The binder covers a largely helical surface of an archaeal HEPN domain-containing protein, where hydrophobic side chains lie among lysines, arginines and other polar residues. All structures and outcomes described here come from computation, and none has been measured experimentally.

Target sequence: MWEEIERHLRLAEEELSSAHILLKNNKLRDAISRAYYSMFHAAKALLLTKDIKPRKHSGVVKMFGLYFVTEGFIEELYAKALNKAFVLRSRADYDIYYQPTHEEAEELVESAEAFLDRVKKALEMIKNEGKSP

Starting sequence of the 94-residue minibinder: DNGMKFVPIYVNVRGKNLQAIILIDKNAIWVMLIDIDADDEEEGEMIAVTPEERRQLGRPLRELERAMDDPNTTKDEMREAVRKFLDKLLEIRQ

The binder lays its strands across target K80, N83, K84, F86 and V87, while one of its loops meets target R55, S58 and K62. This starting design is the first running best.

## Design 1: position 43

Changing E to D at position 43 leaves predicted binding about level. In this binder loop, glutamate hydrogen-bonds to the backbone of target H57 and S58. The shorter aspartate rests against target K56 and bonds to S58, apparently an even exchange, and is not kept.

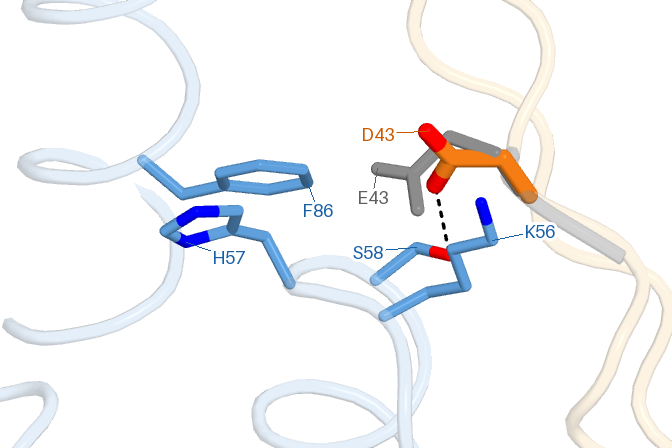
E to D at position 43, with the old side chain gray, the new one orange, and target K56, H57, S58 and F86 blue. Each close-up shows one of several predicted models, with close polar atoms joined by dashes; a bond that most other predictions lack is treated as absent in the text.

## Design 2: position 4

The edit M to R at position 4 brings a predicted loss. The loop methionine lies against target K84, whereas arginine forms a salt bridge with target E104. Binder E43 also loses its bond to the target S58 backbone. The new charge pair seems not to repay these losses, and methionine stays.

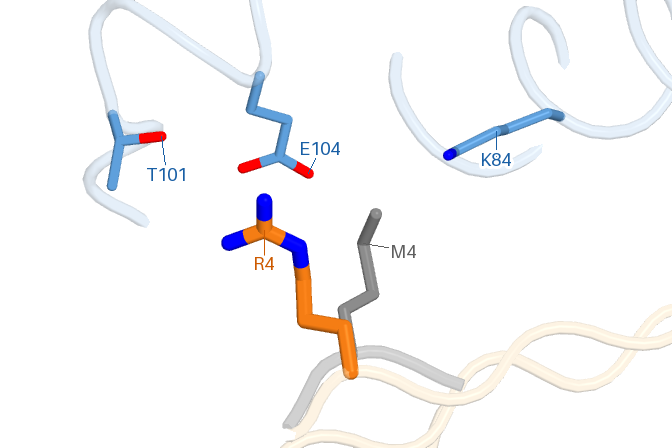
M to R at position 4, beside target K84, T101 and E104.

## Design 3: position 8

With P to Y at position 8, the result is a predicted gain. Tyrosine preserves proline's contacts from the first strand to target K80 and N83 and adds A79, although binder E43 loses its bond to the target S58 backbone. The ring probably covers more of the helix, and tyrosine generally suits a strand better than proline. This design becomes the running best.

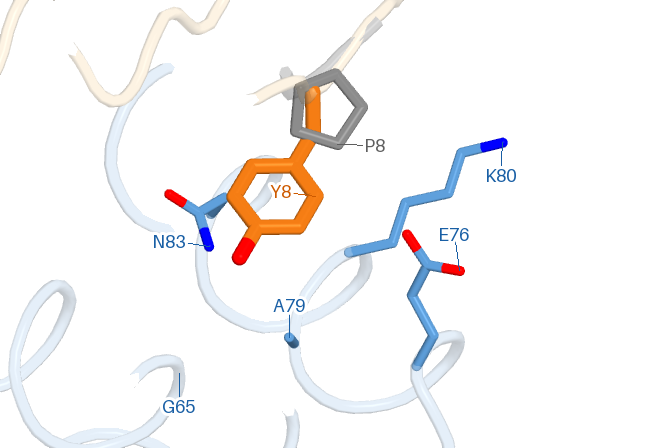
P to Y at position 8, with target A79, K80 and N83.

## Design 4: position 43

On the new running best, E to D at position 43 makes little predicted difference. Both acids hydrogen-bond to target S58, and aspartate's added contact with target K56 brings no evident benefit. The edit is not retained.

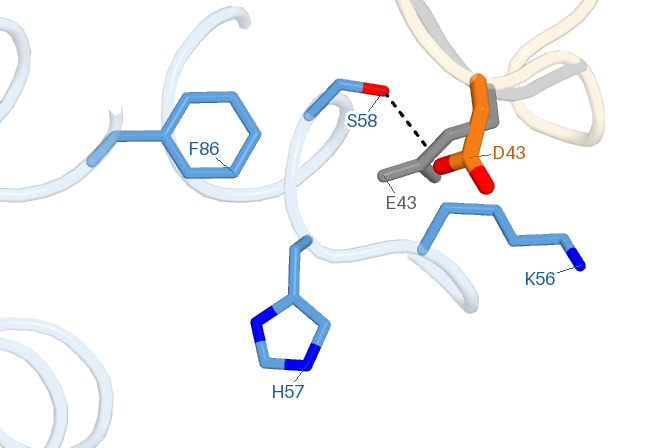
E to D at position 43, near target K56, H57 and S58.

## Design 5: positions 2 and 32

Combining N to Y at position 2 with M to Q at position 32 gives a predicted loss. Binder position 2 gives up marginal contacts with target T101 and E104. On the third strand, glutamine keeps methionine's contact with target F86 and adds V87, while binder F6 loses target N83. An amide may suit this hydrophobic patch poorly, but neither edit is isolated, and both are dropped.

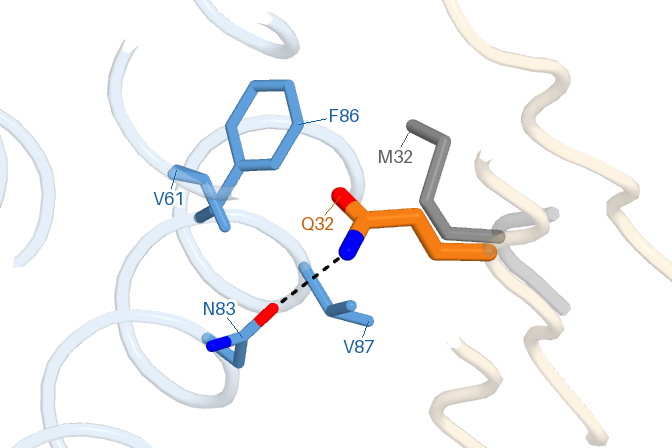
M to Q at position 32, with target N83, F86 and V87.

## Design 6: position 8

Substituting Y to V at position 8 produces a predicted loss. Of target A79, K80 and N83, valine reaches only N83, and binder Y10 parts from target L66. The smaller side chain presumably cannot span this stretch of helix, so tyrosine remains.

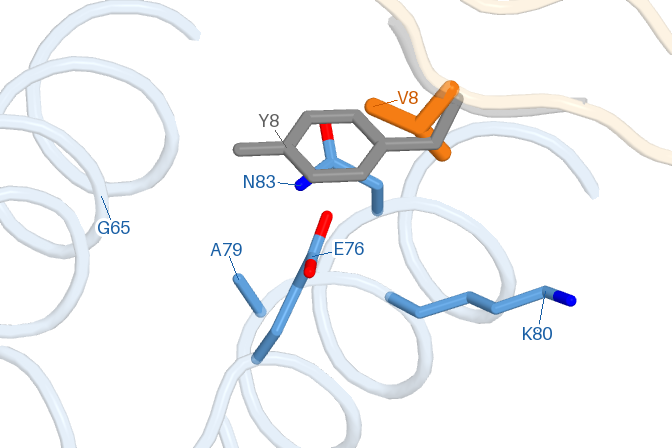
Y to V at position 8, alongside target A79, K80 and N83.

## Design 7: positions 6 and 28

Together, F to I at position 6 and A to I at position 28 yield a predicted loss. On the first strand, isoleucine holds target K84 but loses the ring's contacts with K80 and N83, and nearby packing rearranges. Binder position 28 only grazes target R91 either way. Reduced coverage at position 6 is a plausible but unproven cause, and neither edit is kept.

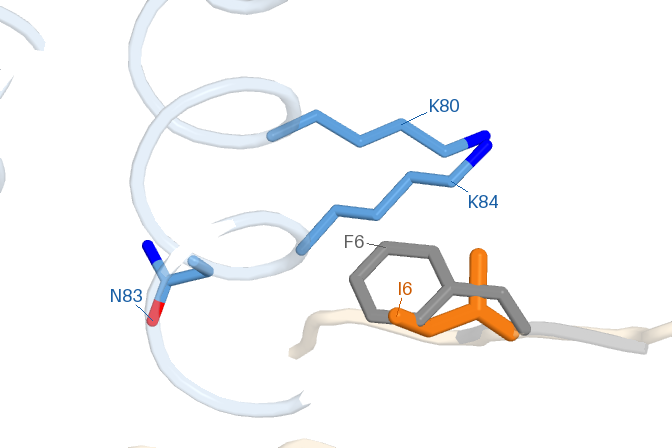
F to I at position 6, with target K80, N83 and K84.

## Design 8: position 19

After Q to N at position 19, predicted binding is essentially unchanged. Either amide on the second strand hydrogen-bonds to target N83, which may explain the tolerance. Binder I34 and M46 pick up target F86 and R91 respectively, while binder L23 loses target V87. The running best stands.

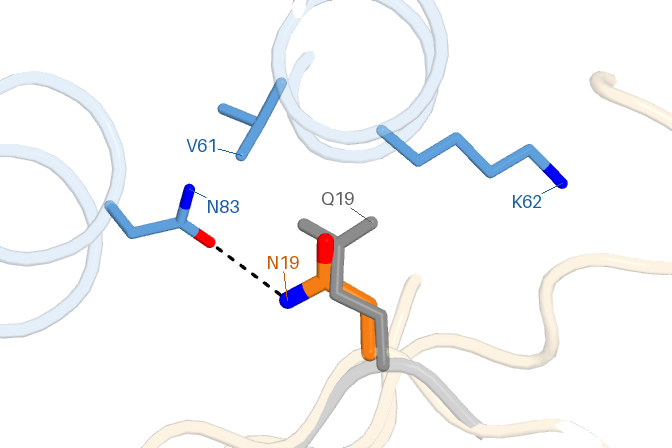
Q to N at position 19, near target V61, K62 and N83.

## Design 9: positions 10 and 25

Pairing Y to I at position 10 with D to R at position 25 gives neither a predicted gain nor a loss. Isoleucine abandons tyrosine's contacts from the first strand to target L66 and T70. On the second strand, the charge reversal trades a salt bridge with target R91 for one with E104 and adds contact with target Y98. The effects may cancel, and neither edit is adopted.

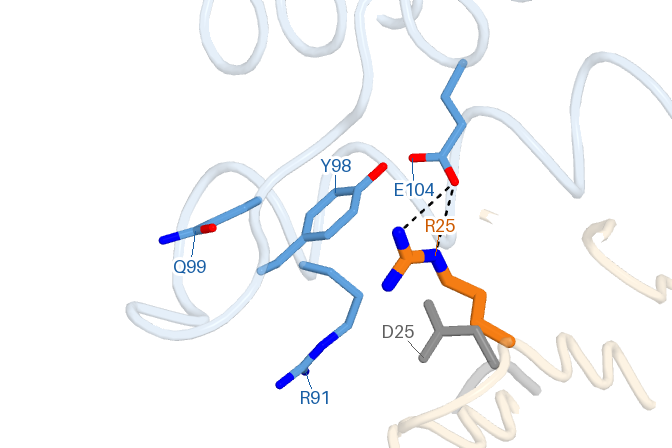
D to R at position 25, among target R91, Y98 and E104.

## Design 10: positions 6 and 43

The edits F to L at position 6 and E to V at position 43 leave the prediction about even. Leucine retains target K80 and K84 but not N83. Valine cannot make glutamate's hydrogen bond to target S58, and binder G44 loses its bond there too. New contacts from binder Y8 to target E76 and binder W30 to target V87 may compensate. Both edits are set aside.

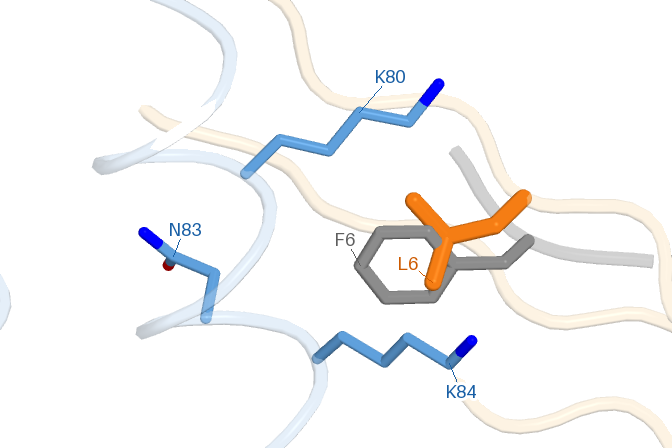
F to L at position 6, beside target K80, N83 and K84.

## Design 11: position 30

Changing W to N at position 30 is predicted to be neutral. Tryptophan on the third strand lies against target R91 and D95, whereas asparagine hydrogen-bonds to R91. A polar bond can apparently stand in for bulk at this charged site, but the running best keeps tryptophan.

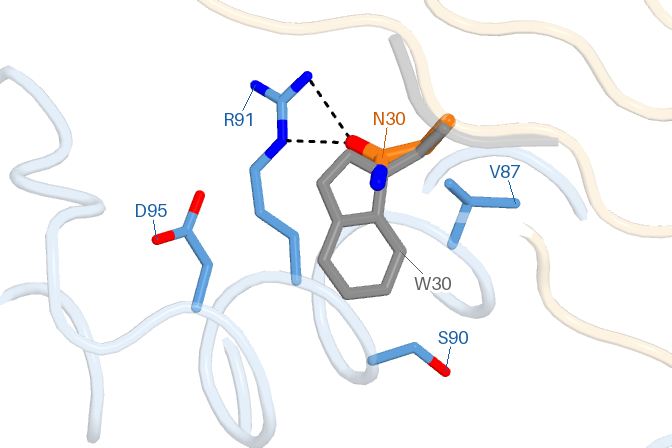
W to N at position 30, with target S90, R91 and D95.

## Design 12: positions 41 and 43

With E to D at both positions 41 and 43, predicted binding holds steady. Binder position 41 swaps a glancing contact with target K56 for a salt bridge with R55. Position 43 exchanges its hydrogen bond to target S58 for packing against K56. These loop arrangements seem comparable, and neither edit is carried forward.

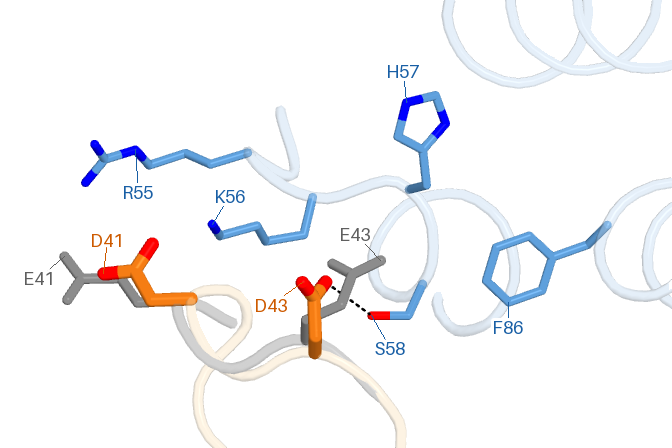
E to D at positions 41 and 43, near target R55, K56 and S58.

## Design 13: positions 1 and 19

Making D to I at position 1 and Q to R at position 19 leads to a large predicted loss. The binder's terminus sheds only faint contacts with target E103 and E104. Arginine leaves target N83 to bond with the backbone of V61 and K62, and binder Y10 loses target L66. A long cation beside target K62 may be unfavorable, although the paired edits prevent a firm assignment. Both are discarded.

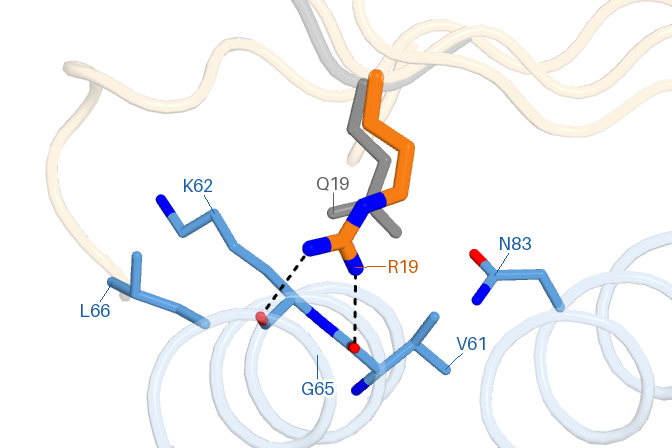
Q to R at position 19, with target V61, K62, L66 and N83.

## Design 14: positions 1 and 4

For D to E at position 1 with M to R at position 4, the outcome is a predicted loss. Glutamate makes no stable target contact. Arginine forms salt bridges with target E104 and E107 but brings its charge close to K84, where methionine packed, and binder L23 loses target L88. As in design 2, salt bridges appear a poor substitute for methionine, and the running best is unchanged.

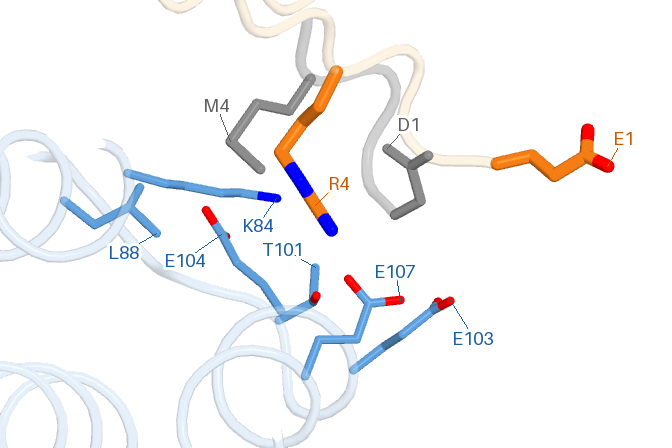
M to R at position 4 and D to E at position 1, with target K84, E103, E104 and E107.

## Design 15: positions 21 and 43

Combining I to S at position 21 with E to D at position 43 gives a large predicted gain. On the second strand, isoleucine's packing against target N83 and V87 gives way to a serine hydrogen bond with N83, while binder Q19 loses its bond to that residue. Aspartate trades the bond to target S58 for packing and a salt bridge with K56. Binder M4, Y8 and W30 gain contacts with target L88, E76 and S90, respectively.

A small hydroxyl may suit polar target N83 and let the sheet settle closer. Aspartate alone is neutral in design 4, which suggests that serine matters, but serine is never tested alone and the gain may need both. The pair enters the running best.

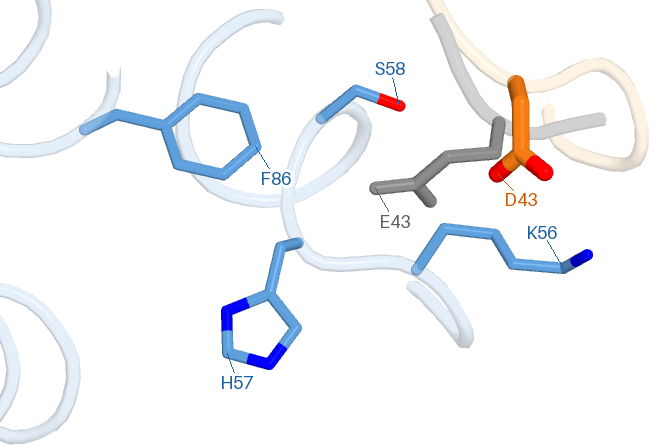
E to D at position 43, alongside target K56, H57 and S58.

## Design 16: position 19

In this background, Q to N at position 19 causes no appreciable predicted change. Glutamine now only skims target V61, K62, G65 and N83, and asparagine skims just N83, so little seems to be at stake. Glutamine stays.

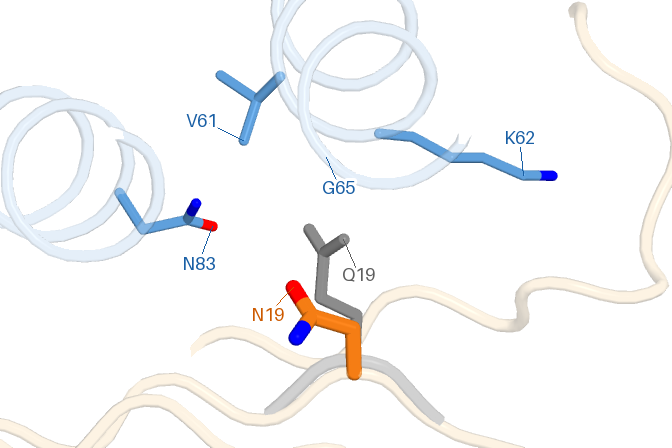
Q to N at position 19, with target V61, K62, G65 and N83.

## Design 17: position 43

The edit D to K at position 43 leaves predicted binding much as it was. Lysine forfeits the salt bridge with target K56 and only brushes S58, while binder D40 gains contact with target M63. The bridge therefore appears dispensable, though aspartate is retained.

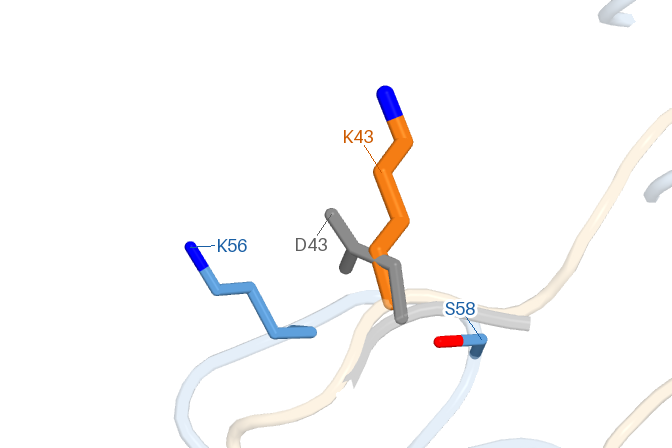
D to K at position 43, near target K56 and S58.

## The resulting interface

Design 15 is the overall best, with a confidently modelled interface and a large predicted gain over the start. It carries P to Y at position 8, I to S at position 21 and E to D at position 43.

Final sequence: DNGMKFVYIYVNVRGKNLQASILIDKNAIWVMLIDIDADDEEDGEMIAVTPEERRQLGRPLRELERAMDDPNTTKDEMREAVRKFLDKLLEIRQ

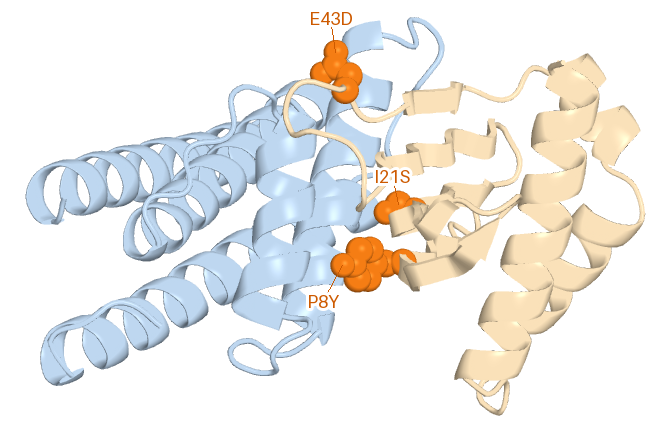
The final complex, with the target pale blue, the binder pale orange and side chains that differ from the start as orange spheres.

The predictions favor broad side chains over the target helix bearing K80 and N83: tyrosine at binder position 8 and phenylalanine at 6, where leucine is tolerated in a paired edit. They also favor a small polar partner for target N83, supplied by serine at 21 in combination with aspartate at 43. Hydrophobic binder M4, L23, M32 and M46 cover target F86, V87 and L88, while binder Y10 and I36 cover target L66. The backbone at binder A38 and G44 bonds to target K62 and S58.

Binder positions 25, 30, 41 and 43 face charged parts of the target and appear more permissive, so an added salt bridge is no assurance of a predicted gain. The predictions disfavor arginine at 4 and valine or proline at 8. Less certainly, because the evidence comes from paired edits, they also argue against isoleucine at 6, arginine at 19 and glutamine at 32.